# Side-chain changes in a minibinder against EngB

The target is the probable GTP-binding protein EngB from Pseudomonadota.

Target sequence: MTVFDQARLLRTVAELSQLPSEAGREVAFAGRSNAGKSSAINTLTRRRRLAYVARQPGKTRTIQLFEVAPQRFLVDLPGYGYARVSESLRRQWGQLVDGYLAQREALQGLVLIMDVRHPLMPLDRQLLAWFAPRHRPVHILLTKADKLSRNQALAALRQVEQWTATSGMMCSVQLFSSLAGTGVEPARAVVAGWLDLPVAQPIEKAGAQNKNPRLKGSKAGGKNALIGIKAPAQGGEAGDDETSSAN

Starting binder sequence: MKEEKIEKFKKELKKFHEDLLKDKKITEEEVYNKDFKFIVKQLFFLSKLVKDDGGDPLTEKEMYDLEEEFAEKQIKFMKEFKKELKEREKK

Predicted structure:
Amino acid sequence: MTVFDQARLLRTVAELSQLPSEAGREVAFAGRSNAGKSSAINTLTRRRRLAYVARQPGKTRTIQLFEVAPQRFLVDLPGYGYARVSESLRRQWGQLVDGYLAQREALQGLVLIMDVRHPLMPLDRQLLAWFAPRHRPVHILLTKADKLSRNQALAALRQVEQWTATSGMMCSVQLFSSLAGTGVEPARAVVAGWLDLPVAQPIEKAGAQNKNPRLKGSKAGGKNALIGIKAPAQGGEAGDDETSSAN
Amino acid sequence: MKEEKIEKFKKELKKFHEDLLKDKKITEEEVYNKDFKFIVKQLFFLSKLVKDDGGDPLTEKEMYDLEEEFAEKQIKFMKEFKKELKEREKK
């Protein structure tokens, strides 16, 4: 159980003037369309359809805010990349993303989603180069890590780490898989830290309860219990993810 | 033809970066805002060429090659501007 489990859609905005006051703390999520941003948000919050359900009908580009605690938000920026969308929608995307990332005082850090199979796409690098001078931390999630072998995934991780090391920005990188659960807890820790929140929910008086009931039964009891087991993907309920056919 | 449109856009990009570097009165914030607006302009330009408006649409490979070239130029520009900004701060 984490504070992210309480996430709920607070607001969907098409204009920056519709954002809440800047008294709170915000962590933004960006990435190319289809890089796994919605899946990452849903995985972090243990919701199957939080980011999907929040999509507006039709084709309007919006920013969606998910409140995880009072005045603590995950901010889902519209994805970048090509689809057959109108000029006006593409211009709207630019205005929302630029205005938010450039001006938002409540922004604490940016989570940038990259598909591990195609890291450092040109637009990813343009966004990073543009964002670096704003002196906000960036955390890169190399998503869909389950699609590569361990060696291939580690090679991609090293490639991105090497590239970001020359950037001079506060940038961190990790592997991530919504399907396999890889890297979920480290990503939660980064985001919780930026939001000034604990990762685990406060324990009630019923005794010291770990963040996850399974931790009491962890097999090794020692340490370095390297249980990198691939839990069967819960995506076996494929019917719930047929939402890509929605407009 | 798409080649002529591409060359014209590349010249426009080059002049855009040159003008920003020459403008000693421009603020850091103004440069960042203009840079992002040009990135959006780039996206719009590519989307028009992907549509089959003239019977010669941009191929996937051509699109990726152009995106790569634009990214390299923008990254180079940002490095040059950051260096220029440091020079101003020494005064």

All structures and effects on binding described here are computed predictions, not measurements.

## Mutant 1: p.Phe44Asp and p.Met63Ile

With p.Phe44Asp and p.Met63Ile, the modelled interface improves over the starting design. In binder helix 2, Phe44 rests against target Glu87. Aspartate keeps that contact, despite the like charge, and adds a salt bridge to target Arg90. In helix 3, Ile63 meets target Tyr82 as methionine does. Binder Ile39 now reaches target Gln126, while target Arg90 gains a hydrogen bond from binder Ser47 and a like-charged neighbor in binder Lys51.

The salt bridge is a plausible benefit, but neither change is tested alone. Both are carried forward in the reference, the best design so far, on which each new mutant is built and against which it is judged.

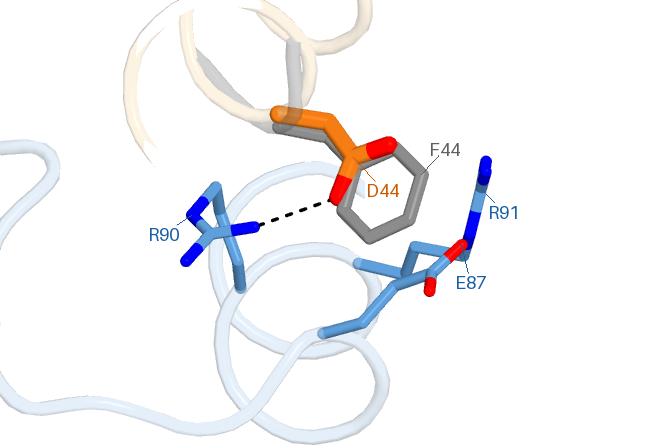
The p.Phe44Asp change, with the old side chain gray, the new one orange, and target Glu87, Arg90 and Arg91 blue. Only one of the repeated predictions is pictured each time, with dashes for its possible hydrogen bonds; the discussion ignores those that don't recur across predictions.

## Mutant 2: p.Phe36Tyr

The change p.Phe36Tyr is strongly disfavored by the calculation. Binder Phe36, in helix 2, lies against target Trp93, Gly94, Val97, Asp98 and Trp130. With tyrosine, the binder cannot be placed reliably. This largely nonpolar patch may have no room for an added hydroxyl.

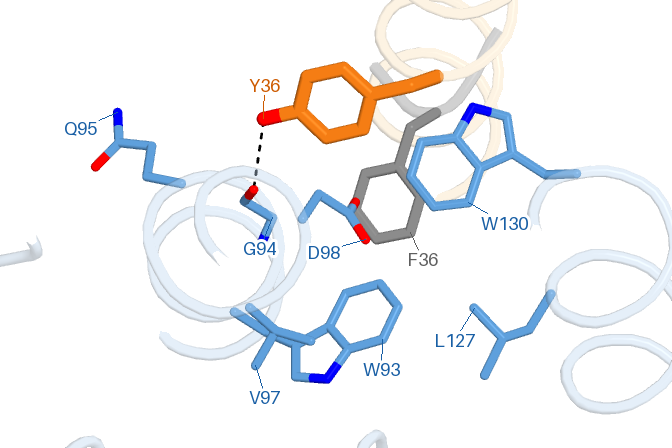
The p.Phe36Tyr change with target residues including Trp93, Val97, Asp98 and Trp130.

## Mutant 3: p.Ala71Gln

The p.Ala71Gln mutant is far inferior by the score. Binder Ala71, in helix 3, fits against target Pro122 and Gln126. The mutant docks differently, with Gln71 touching target Asn34 and hydrogen bonding to target Asp115 and the Ala35 backbone. Glutamine is probably too long for the original site.

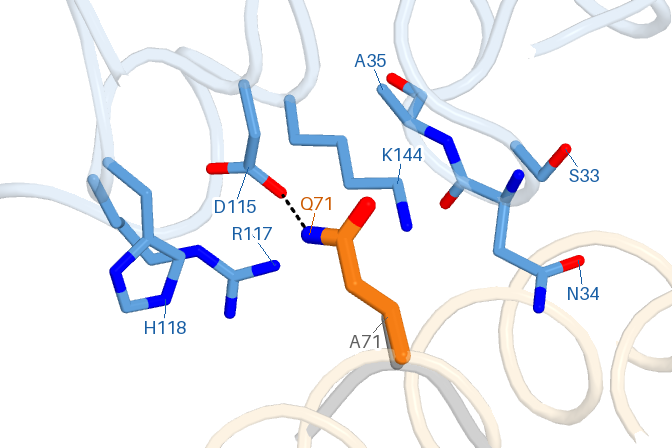
The p.Ala71Gln change near target Asn34, Ala35 and Asp115, with the reference binder overlaid on the mutant's pose.

## Mutant 4: p.Ile39His

On introducing p.Ile39His, the modelled interface deteriorates sharply. Binder Ile39, in helix 2, contacts target Gln126, whereas histidine meets target Ser33 in a different binding arrangement. A polar ring may be a poor substitute for aliphatic packing here.

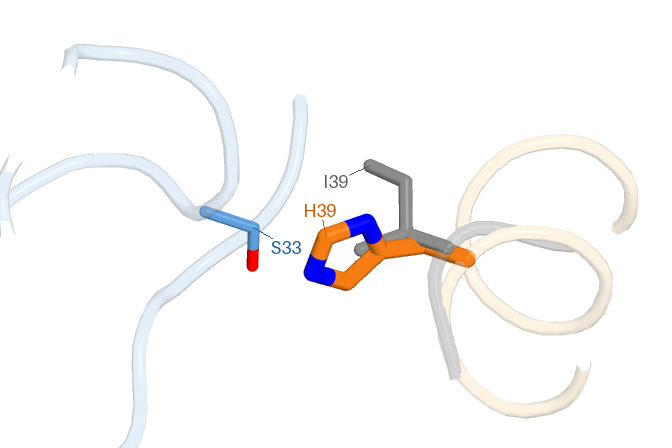
The p.Ile39His change near target Ser33, with the reference binder overlaid on the mutant's pose.

## Mutant 5: p.Tyr32Val and p.Lys51Leu

Together, p.Tyr32Val and p.Lys51Leu are heavily disfavored by the calculation. Both lie in helix 2. Binder Tyr32 leans on target Pro133 and Arg134 and makes a backbone hydrogen bond with target Trp130, while binder Lys51 sits near the positive target Arg90. The mutant has no dependable placement. Losing the ring may outweigh any relief of repulsion, but the effects cannot be separated.

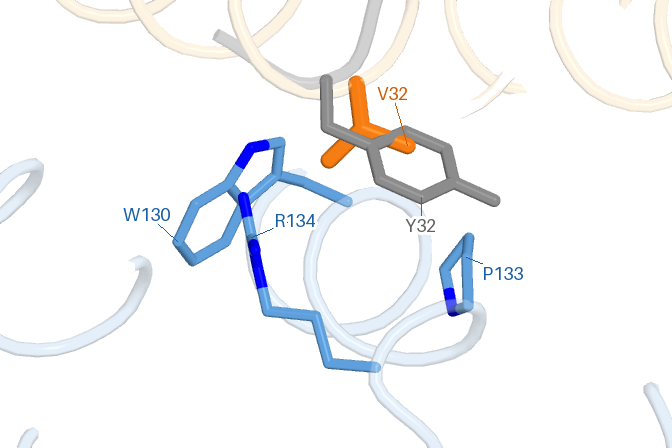
The p.Tyr32Val change with target Trp130, Pro133 and Arg134.

## Mutant 6: p.Gln74His

By the score, p.Gln74His is much inferior to the reference. Binder Gln74, in helix 3, touches target Gln126 and hydrogen bonds to its backbone. Histidine leaves the binder's position uncertain, perhaps because its ring cannot reproduce the reach of the flexible amide side chain.

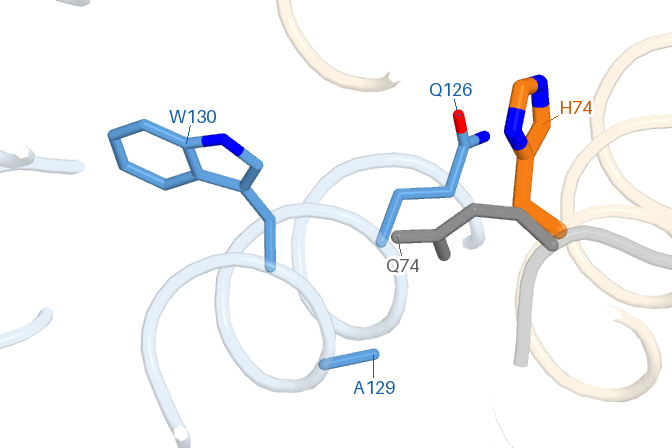
The p.Gln74His change with target Gln126, Ala129 and Trp130.

## Mutant 7: p.Ile39Trp

With p.Ile39Trp, the modelled interface deteriorates greatly. Isoleucine contacts only target Gln126; tryptophan hydrogen bonds to it and also reaches target Tyr80, Trp93 and Leu123. Nearby, binder Phe36 trades target Gly94 and Asp98 for Leu101 and Leu127, binder Asp35 loses target Trp130, and binder Asn33 gains a hydrogen bond to target Arg134. The bulky indole may unsettle its neighbors' fit. More contacts need not mean stronger predicted binding.

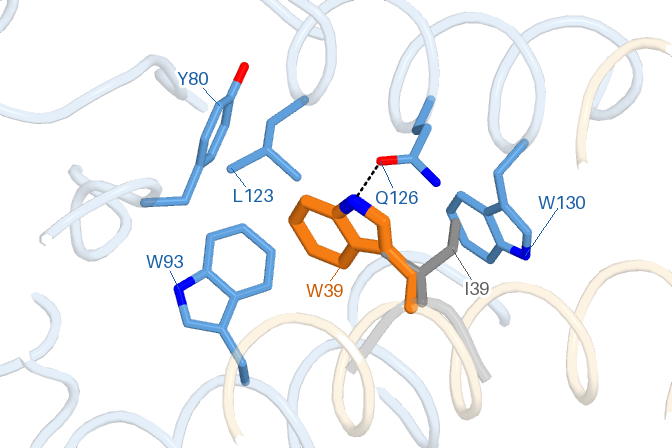
The p.Ile39Trp change with target Tyr80, Trp93, Leu123, Gln126 and Trp130.

## Mutant 8: p.Phe36Glu

The change p.Phe36Glu gives a mutant far inferior by the score. The phenyl ring's packing around target Trp93, Val97 and Trp130 disappears, and Glu36 forms a salt bridge with target Arg84 in another docking arrangement. Burying a carboxylate is costly, and together with tyrosine, this result suggests that the original patch prefers a wholly nonpolar side chain.

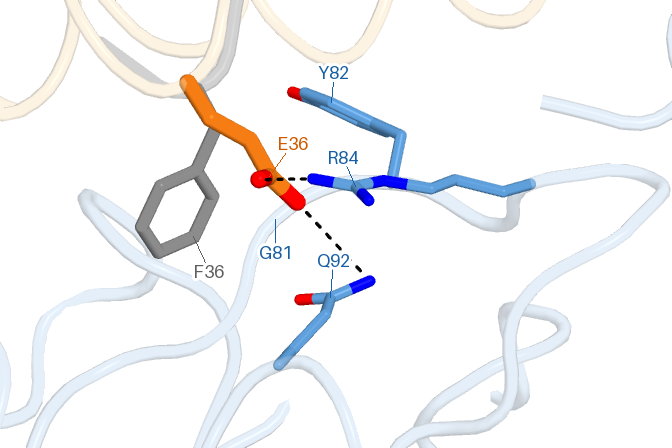
The p.Phe36Glu change near target Tyr82, Arg84 and Gln92, with the reference binder overlaid on the mutant's pose.

## Mutant 9: p.Glu68Ser

The change p.Glu68Ser is favored by the calculation. In helix 3, the salt bridge from binder Glu68 to target Arg125 becomes a hydrogen bond from serine. Binder Met78 gains contact with target Pro133, binder Ile75 leaves target Arg125, and binder Lys51 is no longer close to target Arg90. The shorter side chain may let the helices settle better while keeping a polar partner for the arginine. Ser68 joins Asp44 and Ile63 in the reference.

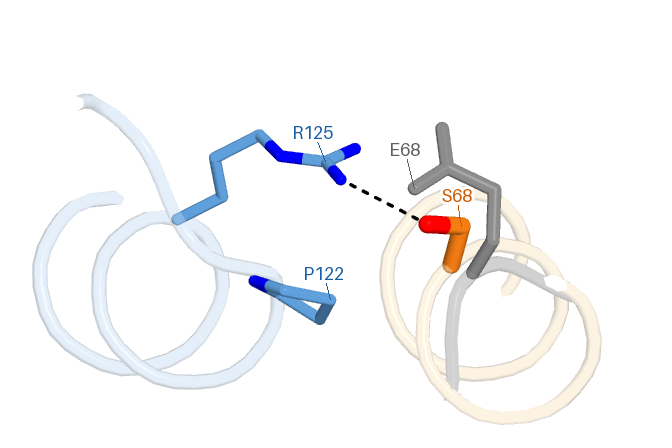
The p.Glu68Ser change with target Pro122 and Arg125.

## Mutant 10: p.Tyr32Trp and p.Ala71Ser

When p.Tyr32Trp and p.Ala71Ser are combined, the modelled interface deteriorates severely. In the reference, binder Tyr32 covers target Pro133 and Arg134, and binder Ala71 abuts target Pro122 and Gln126. No trustworthy arrangement emerges for the mutant. The larger ring, the new hydroxyl or both could be responsible.

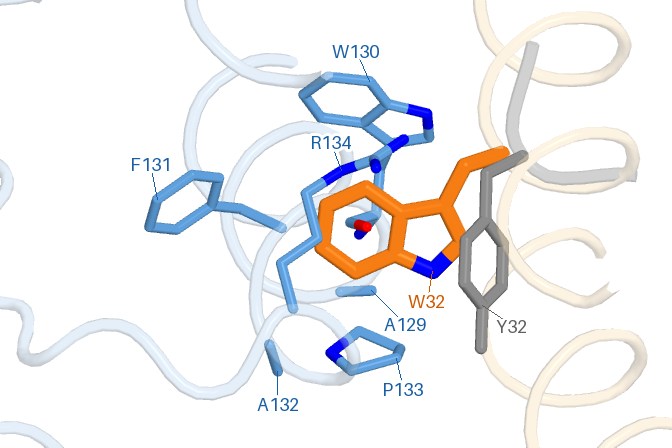
The p.Tyr32Trp change near target Trp130, Pro133 and Arg134, with the mutant overlaid on the reference pose.

## Mutant 11: p.Asn33Val

The p.Asn33Val mutant is strongly disfavored by the calculation. Binder Asn33, in helix 2, only grazes target Asp98 and Arg134. Valine instead brushes target Trp130, and binder Met78 loses target Pro133. Valine's branching suits helices poorly and its side chain cannot hydrogen bond, but these small contact differences do not explain so large an effect.

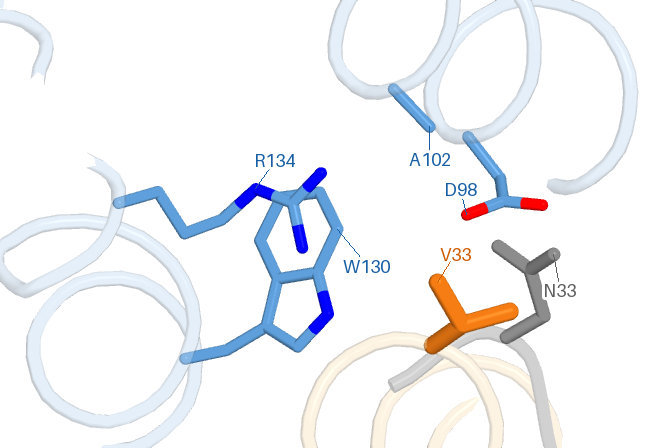
The p.Asn33Val change with target Asp98, Ala102, Trp130 and Arg134.

## Mutant 12: p.Asn33Ser

The p.Asn33Ser mutant is superior by the score. In place of asparagine's glancing contacts, serine makes a hydrogen bond to target Asp98. A short hydroxyl side chain seems better placed for this carboxylate than the amide, and valine offers no such donor. Ser33 is carried forward in the reference.

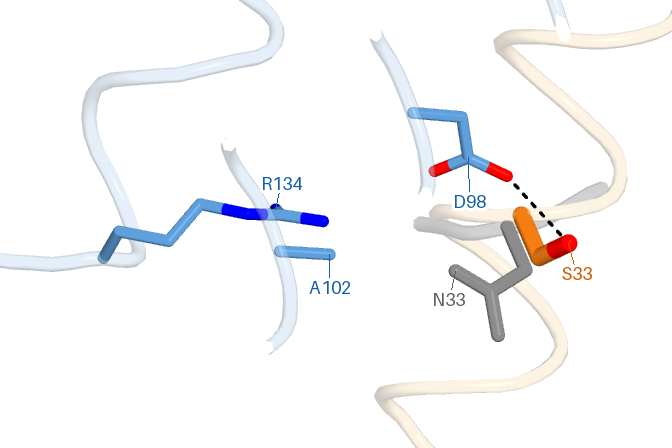
The p.Asn33Ser change with target Asp98, Ala102 and Arg134.

## Mutant 13: p.Tyr32Asp and p.Glu72Pro

Pairing p.Tyr32Asp with p.Glu72Pro makes the design far inferior by the score. Binder Tyr32 engages target Trp130, Pro133 and Arg134, while binder Glu72 scarcely reaches target Arg125. The mutant docks differently, and neither new residue holds a stable contact. Aspartate removes the aromatic surface and proline may distort helix 3, so either could account for the result.

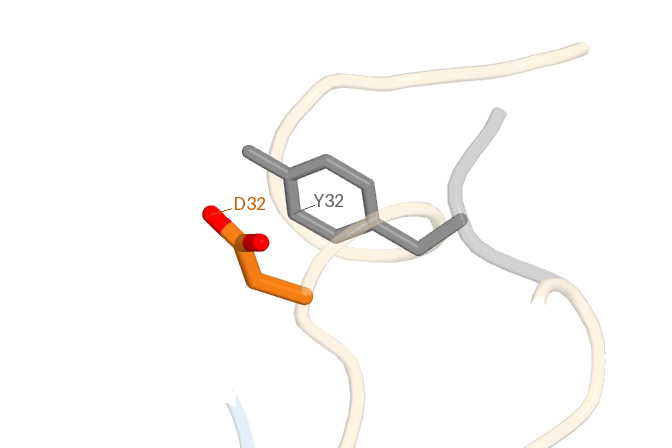
The p.Tyr32Asp change, with the reference binder overlaid on the mutant's pose and no target residue near enough to draw.

## Mutant 14: p.Phe36Tyr

With p.Phe36Tyr made in the reference that now carries Ser33 and Ser68, the modelled interface again deteriorates sharply. Phenylalanine's packing around target Trp93, Val97 and Trp130 gives way to an unreliable placement. The same result in two backgrounds strengthens the inference that the hydroxyl does not fit.

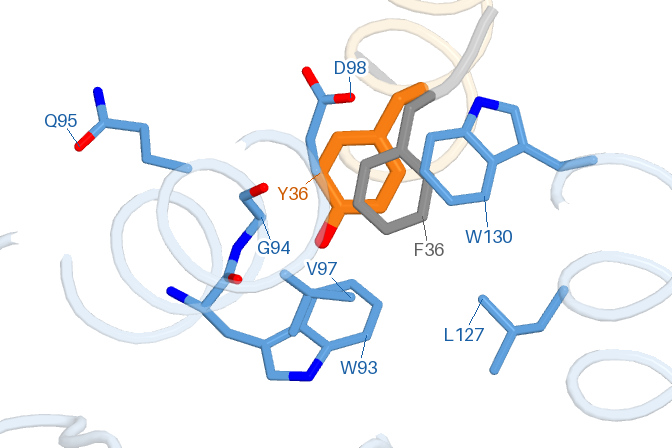
The p.Phe36Tyr change near target Trp93, Val97, Asp98 and Trp130, with the mutant overlaid on the reference pose.

## Mutant 15: p.Asp44Thr and p.Ala71Gly

The combination of p.Asp44Thr and p.Ala71Gly is heavily disfavored by the calculation. Threonine loses the salt bridge and only skims target Arg90. Glycine, which also tends to destabilize helices, loses target Pro122 and hardly meets Gln126. The binder shifts: its Ser33, Ser68 and Met78 release target Asp98, Arg125 and Pro133, while its Ile39, Ser47 and Ile63 pick up target Gln126, Arg90 and Tyr82, respectively. Neither change can be singled out, and the reference stands.

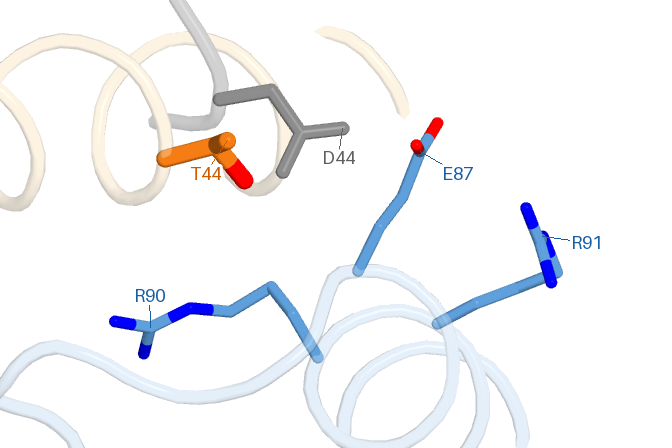
The p.Asp44Thr change with target Glu87, Arg90 and Arg91.

## The resulting design

Mutant 12 is the best overall and is far superior to the start by the score. It carries p.Asn33Ser, p.Phe44Asp, p.Met63Ile and p.Glu68Ser.

Final binder sequence: MKEEKIEKFKKELKKFHEDLLKDKKITEEEVYSKDFKFIVKQLDFLSKLVKDDGGDPLTEKEIYDLESEFAEKQIKFMKEFKKELKEREKK

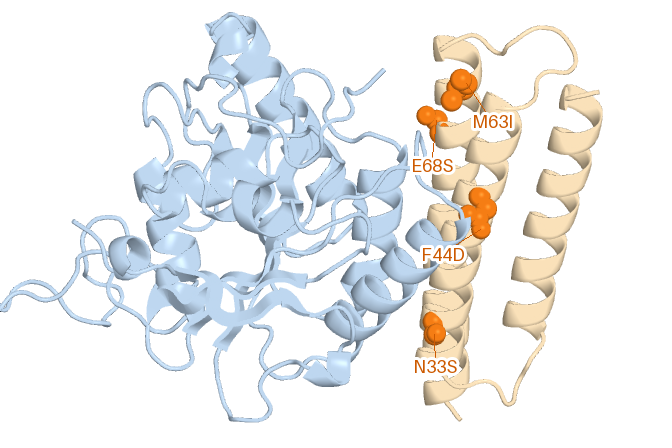
The whole final complex, with the target pale blue, the binder pale orange, and side chains that differ from the start as orange spheres.

## What EngB wants from a binder

The predictions favor a closely fitted nonpolar center. Binder Phe36 lies against target Trp93, Val97 and Trp130, and the small binder Ala71 against target Pro122 and Gln126. Binder Val40 and Leu43 add packing on target Trp93, although neither is varied. Near target Gln126, the calculation prefers the binder's Ile39 and Gln74 to the alternatives tried. Binder Tyr32 appears worth keeping against target Pro133 and Arg134, though it is changed only in pairs.

Around this center, the predictions favor short polar side chains facing target charges: Ser33 for target Asp98, Ser68 for target Arg125, and Asp44, introduced together with Ile63, for target Arg90.

They argue against a hydroxyl or negative charge at binder position 36, histidine or tryptophan at 39, valine at 33, glutamine at 71 and histidine at 74. New contacts appear to help when they leave the central packing intact.